The target is a haemophore haem-binding domain-containing protein from Mycobacteriaceae.

Target sequence, possibly one domain of the protein: MGSAFAGALAAAMLCGSAGTAAAAPAGCTAADLARVSASVATDTETYLTAHSDVNEFFTSLKTMPAEQVQSSVESYMDSHPQVHDDLKKIRQPRNDLQKRCNWSSDELPD

Starting nanobody, numbered sequentially along the chain: EVQLVESGGGLVQAGGSLRLSCVASGITISNDTMAWYRQPPGNERDWVATIYKSVTNYADSVKGRFTVSRDNAKNTLYLQMNSLEPEDTATYYCWDSDNDIWGQGTLVTVSS

Predicted starting complex, target first:
């Protein structure tokens, strides 16, 4: 529903730099962070749907207090290194944007 | 009409065992994420164990001593508690996180 108009508009703005040697990567706005975060969430959903054991593990976390969730995830990833690597790859585009654009958080502030 | 009812609590000496039951009525819990919590006297509720399908998770303080399980035919959640310690004294609650329903609790007292 919203993907065609948002993506096209961003590309149109960047076309203004087509005739220059401008080196700075575009796409460091809050909207770009939101767009990349949405893409990562979609890819995460696809991954969890395809890997039911992983999906069941993460679903079980919703009953735990926050301090327990972190240690449980660390333990799970230590015993499932392929899952850890797969999820790291899925998250990489957001991590790359955060580094490139000097974002201190992967979420917009409330 | 929808309820979770815990039973199996009581007084037990340190080193002993108890099995708690949580019977659900008015809902089917077989596909729900279910948890046991406990509330020591004068303290907050603490997470104990979780079961969702084949996945179980335990608080560090109970790992190796407690086992959560489910009997879908009886619509019942269990908590097997072994090697009980006085620090395990609490009211134990079952929780259906999908429906956000708590039982009324069953008291476990572990004496030294």
């Amino acid at each position: 529903m919203g993907s065609a108009f948002a993506g096209a508009l961003a590309a149109a703005m960047l076309c203004g730099s087509a005739g220059t040697a401008a080196a700075a990567p575009a796409g460091c706005t809050a909207a770009d962070l939101a767009r990349v975060s949405a893409s990562v969430a979609t890819d995460t959903e696809t991954y969890l749907t395809a890997h039911s054991d992983v999906n069941e593990f993460f679903t079980s976390l919703k009953t735990m207090p926050a301090e327990q969730v972190q240690s449980s995830v660390e333990s799970y990833m230590d015993s499932h290194p392929q899952v850890h690597d797969d999820l790291k790859k899925i998250r990489q585009p957001r991590n790359d944007l955060q580094k490139r654009c000097n974002w201190s958080s992967d979420e917009l502030p409330d | 009409e929808v309820q979770l009812v815990e039973s199996g609590g009581g007084l037990v000496q340190a080193g002993g065992s108890l099995r708690l039951s949580c019977v659900a009525s008015g809902i089917t819990i077989s596909n729900d994420t279910m948890a046991w919590y406990r509330q020591p006297p004068g303290n907050e509720r603490d997470w104990v164990a979780t079961i969702y399908k084949s996945v179980t998770n335990y608080a560090d303080s109970v790992k190796g001593r407690f086992t959560v399980s489910r009997d879908n035919a009886k619509n019942t959640l269990y908590l097997q508690m072994n090697s009980l310690e006085p620090e395990d004294t609490a009211t134990y609650y079952c929780w259906d996180s999908d429906n956000d329903i708590w039982g009324q609790g069953t008291l476990v007292t572990v004496s030294s």

All structures and outcomes here are computed predictions, and none is a measurement.

The first mutant, V55W, enlarges a CDR2 valine that rests against E56 and F57 of the target. The predicted consequence is a loss of binding. No reliable pose emerges, so the cause is uncertain, though the indole may be hard to accommodate in this setting.

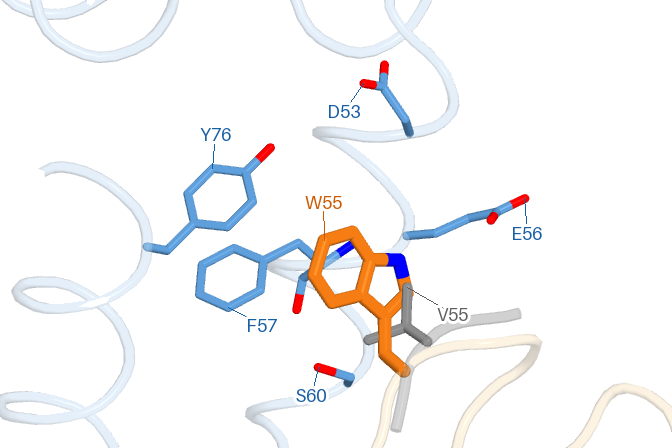
V55W near target D53, E56, F57, S60 and Y76, with the old side chain gray, the new one orange and target residues blue. In every panel, a dashed line is a polar contact in that particular model; some don't hold up in repeat predictions, and the text doesn't count them.

K53R+S97K alters a CDR2 lysine lying against target E56 and a CDR3 serine that hydrogen-bonds to target K62. With both changes made, the binder is expected to grip more loosely than the parent sequence, and its placement becomes uncertain. A lysine beside K62 could be repelled, but neither change is tested alone.

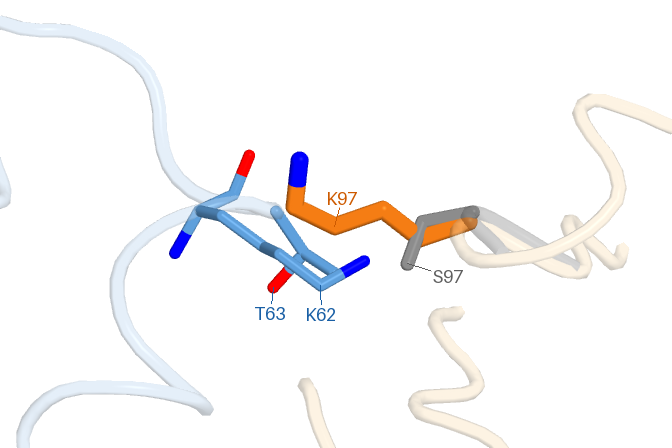
S97K beside target K62 and T63, with the mutant overlaid on the parent's pose.

N57H replaces a CDR2 asparagine that hydrogen-bonds to target S60 and touches M64. In the model, it appears to improve binding. Histidine keeps both interactions and also packs against target S60 and F57, probably because its ring combines a polar nitrogen with a broad, flat face. Binder T33, Y52 and V55 now meet S60, while binder T50 leaves it and S97 loses its bond to target K62. This mutant becomes the parent sequence.

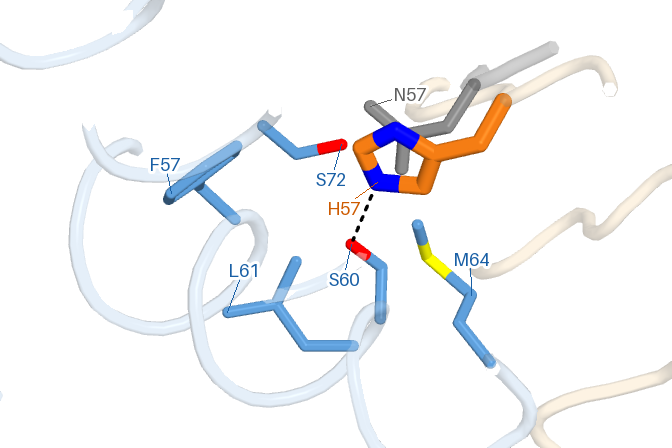
N57H among target F57, S60, L61, M64 and S72.

A35M lengthens a CDR1 alanine that sits against target T63. Its predicted effect is strongly detrimental, and no convincing complex forms. Several binder side chains surround T63, likely leaving too little room for methionine.

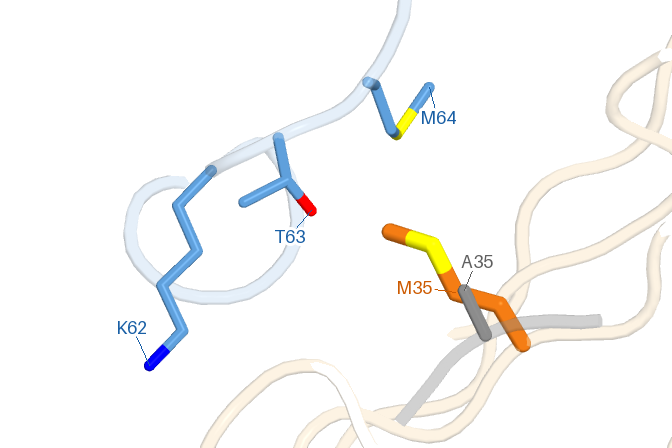
A35M beside target K62, T63 and M64.

Y52F removes the hydroxyl from a CDR2 tyrosine lying across target E56, T59 and S60. The calculation shows essentially no difference in binding. Phenylalanine covers the same residues, suggesting that the ring does the work. The parent sequence retains tyrosine.

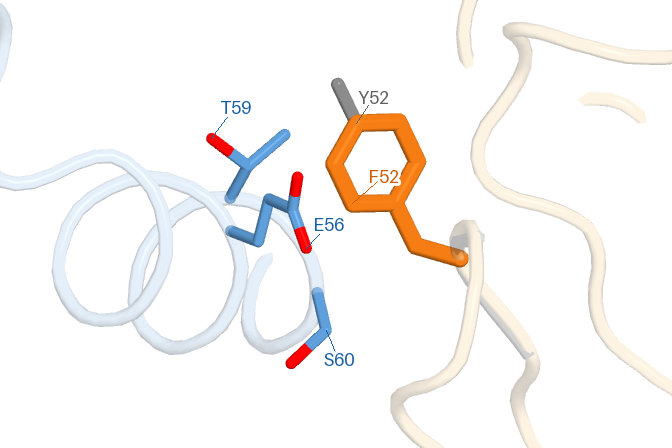
Y52F alongside target E56, T59 and S60.

D98Y replaces the CDR3 aspartate that forms a salt bridge with target K62. The resulting binder is predicted to hold the target far more loosely and has no dependable pose. Loss of the charge pair is a plausible cause, although the added bulk may also matter.

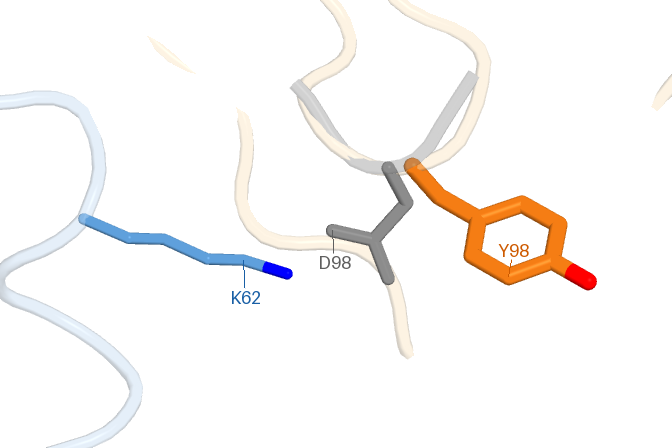
D98Y near target K62, with the mutant superimposed on the parent's pose.

Y52P puts proline in place of the ring that covers target E56, T59 and S60. It appears to impair modelled binding severely, leaving the complex ill-defined. Proline cannot supply the surface that tyrosine and phenylalanine share, and it may also distort CDR2.

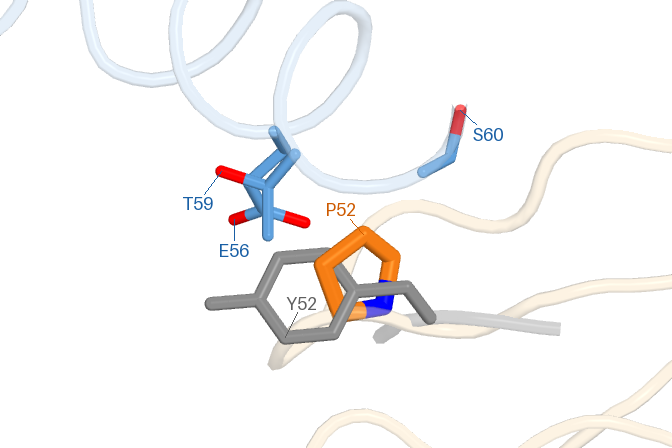
Y52P with target E56, T59 and S60.

H57T shortens the binder residue that contacts target F57, S60 and M64 and hydrogen-bonds to S60. The computed effect is unfavorable. Threonine touches only M64, and binder T33, Y52 and V55 withdraw from target S60. Other contacts appear, including hydrogen bonds from binder S54 to target E56 and from binder S97 to target K62, but they do not compensate. Threonine probably lacks the reach that lets asparagine and histidine bond to S60.

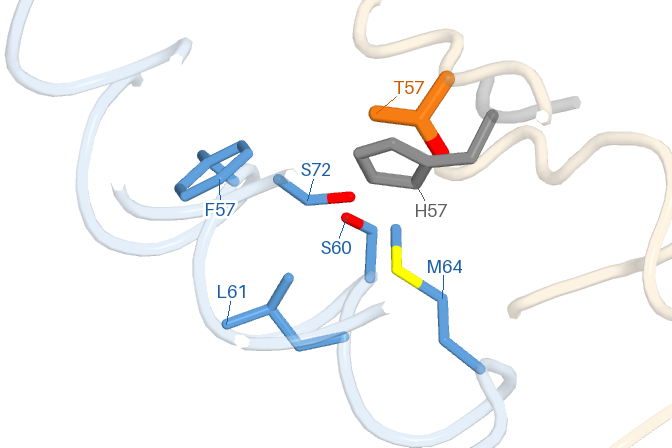
H57T amid target F57, S60, L61, M64 and S72.

S97D adds a negative charge where the binder's serine now only grazes target K62 and T63. The prediction is a large loss, with no settled binding mode. The contacts do not explain this, since an acid might seem well suited to K62. Repulsion from the binder's own D96 and D98 is one possibility.

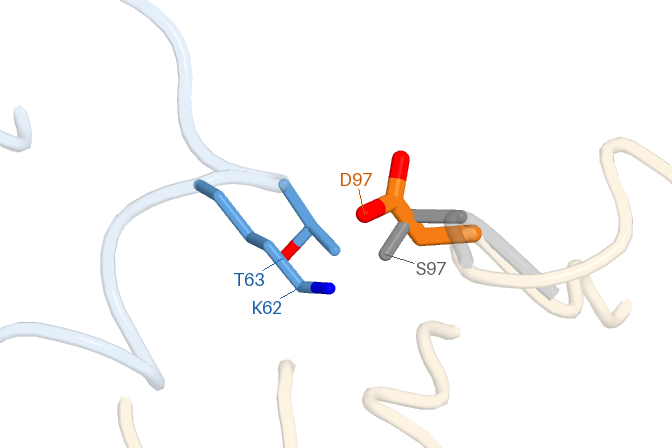
S97D next to target K62 and T63.

W95G removes the CDR3 indole that presses against target T63. Without it, the binder is expected to hold less tightly. Glycine makes no lasting target contact, and binder T33 parts from target S60, although binder K53 gains a salt bridge to target E56. The indole probably forms one wall of the niche around T63.

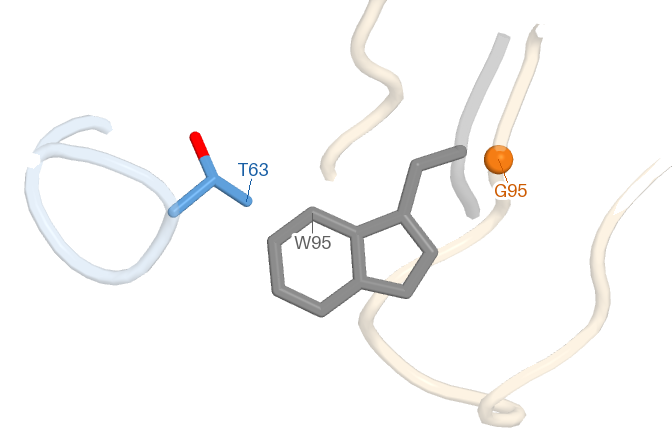
W95G opposite target T63.

T50D+Y52D changes two CDR2 residues, a threonine that packs against and hydrogen-bonds to target T63 and the tyrosine over target E56, T59 and S60. The pair appears to weaken predicted binding greatly, and no credible pose remains. Losing the ring, placing an acid near E56 and burying a charge beside T63 could each contribute.

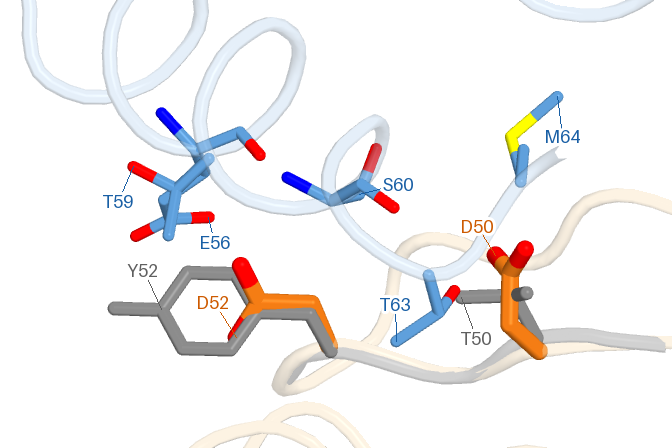
T50D+Y52D overlaid on the parent's pose, with target E56, T59, S60, T63 and M64.

T50V swaps the hydroxyl that bonds to target T63 for a methyl group, preserving the side chain's shape. The modelled effect is detrimental. Valine packs against target S60 and T63 but cannot make the bond, and binder T33, Y52 and V55 lose touch with S60. New hydrogen bonds from binder W47 to target T63 and from binder S54 to target E56 do not make up the difference. The hydroxyl therefore seems to help position the binder.

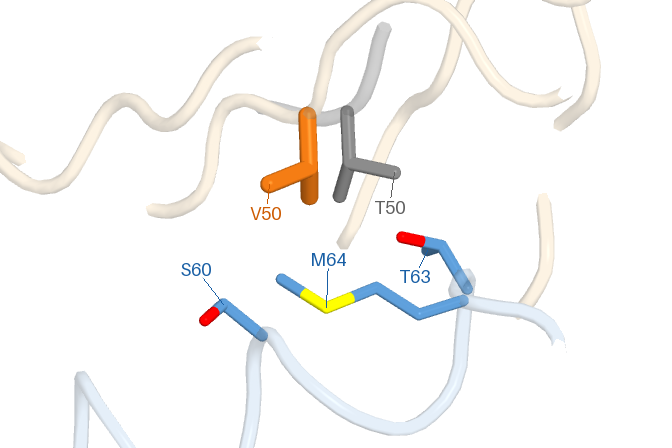
T50V beside target S60, T63 and M64.

T33N replaces a CDR1 threonine in contact with target S60, K62 and T63. The predicted consequence is a gain. Asparagine gives up K62, stays against S60 and T63, and hydrogen-bonds to the backbone of target T59. Its longer reach likely lets the amide find a main-chain partner that threonine does not. The parent sequence now carries T33N+N57H.

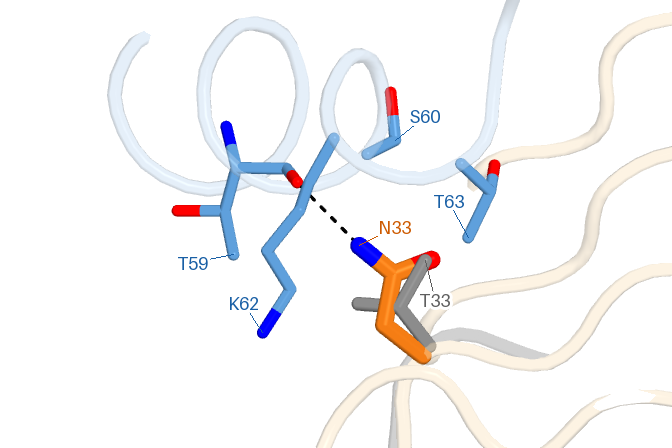
T33N among target T59, S60, K62 and T63.

Y52V substitutes a small, branched side chain for the tyrosine spanning target E56, T59 and S60. The binder's predicted grip becomes much looser, and it cannot be placed with confidence. Hydrophobicity alone seems insufficient here, as only the aromatic residues tried preserve binding.

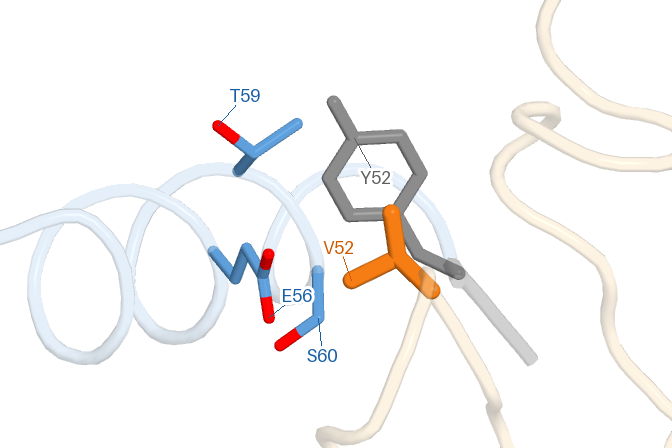
Y52V facing target E56, T59 and S60.

T50S+V55W trims the threonine that packs against target S60 and T63 and bonds to T63, while enlarging the valine against target E56, F57 and S60. Together the changes appear to improve computed binding, and both enter the parent sequence. Serine keeps the hydrogen bond but sheds the packing, and tryptophan extends the valine's contacts to target Y76. Binder H57 packs against target S60 and leaves target F57, while binder N33 leaves S60.

V55W alone was unfavorable in the starting sequence, so its effect seems to depend on its surroundings. The smaller residue at position 50 may let the binder settle differently, but positions 33 and 57 have also changed since then, and neither member of the pair can take sole credit.

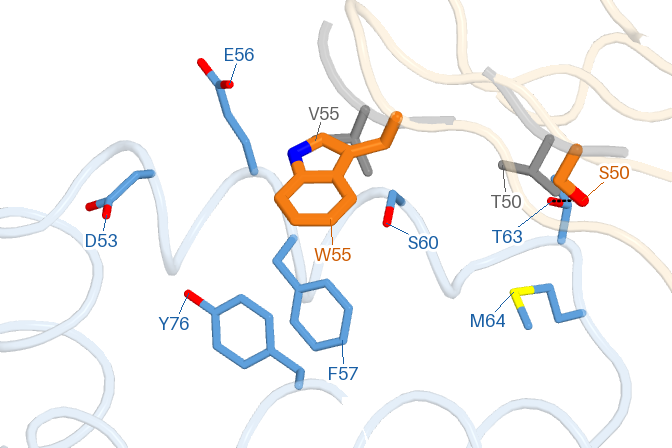
T50S+V55W with target D53, E56, F57, S60, T63, M64 and Y76.

W55I replaces the indole touching target E56, F57, S60 and Y76 with a smaller aliphatic group. The predicted effect is about neutral. Isoleucine contacts only E56 and S60, which suggests that reaching F57 and Y76 adds little. The parent sequence keeps tryptophan.

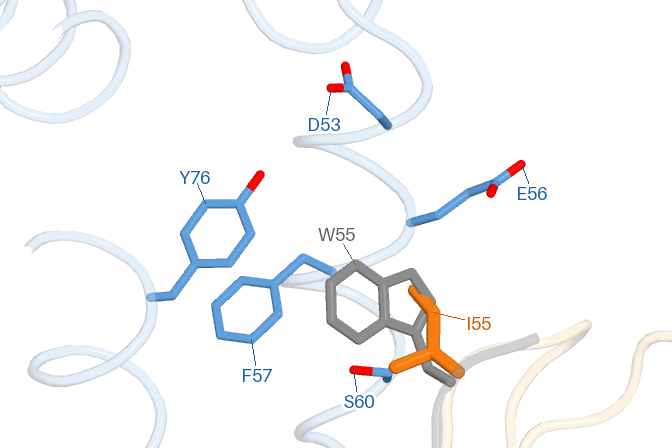
W55I near target D53, E56, F57, S60 and Y76.

The best design overall carries T33N+T50S+V55W+N57H. It is predicted to bind far better than the starting nanobody, with moderate confidence in the modelled interface.

Final sequence: EVQLVESGGGLVQAGGSLRLSCVASGITISNDNMAWYRQPPGNERDWVASIYKSWTHYADSVKGRFTVSRDNAKNTLYLQMNSLEPEDTATYYCWDSDNDIWGQGTLVTVSS

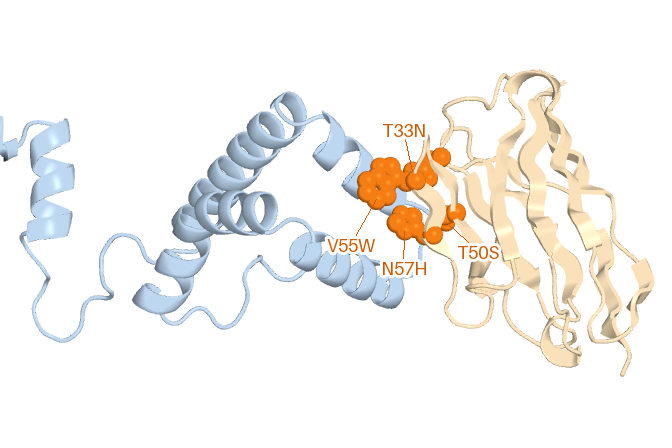
The final complex, with the target pale blue, the binder pale orange and side chains that differ from the start as orange spheres.

The predictions favor a binder that closely encloses the target's loop residue T63 and lies along the neighboring helix. Around T63, they favor a small alanine at binder position 35, a broad tryptophan at 95 and a hydroxyl at 50. Two framework residues of the binder, never varied, complete this region: Y37 bonds to the T63 backbone, and W47 rests on target M64, P65 and Q68.

Along the helix, the preferred binder residues are asparagine at 33 to reach the backbone of target T59, an aromatic ring at 52, and histidine at 57 to bond to target S60 and pack against M64. Aspartate at 98 pairs with target K62, and lysine at 53 with target E56. Position 55 accepts tryptophan or isoleucine in the final setting.

The models argue against crowding binder position 35, removing the ring at 52 or 95, putting valine at 50 or threonine at 57, and trading the acid at 98 for tyrosine. They also disfavor a further acid at 97, despite the target lysine nearby.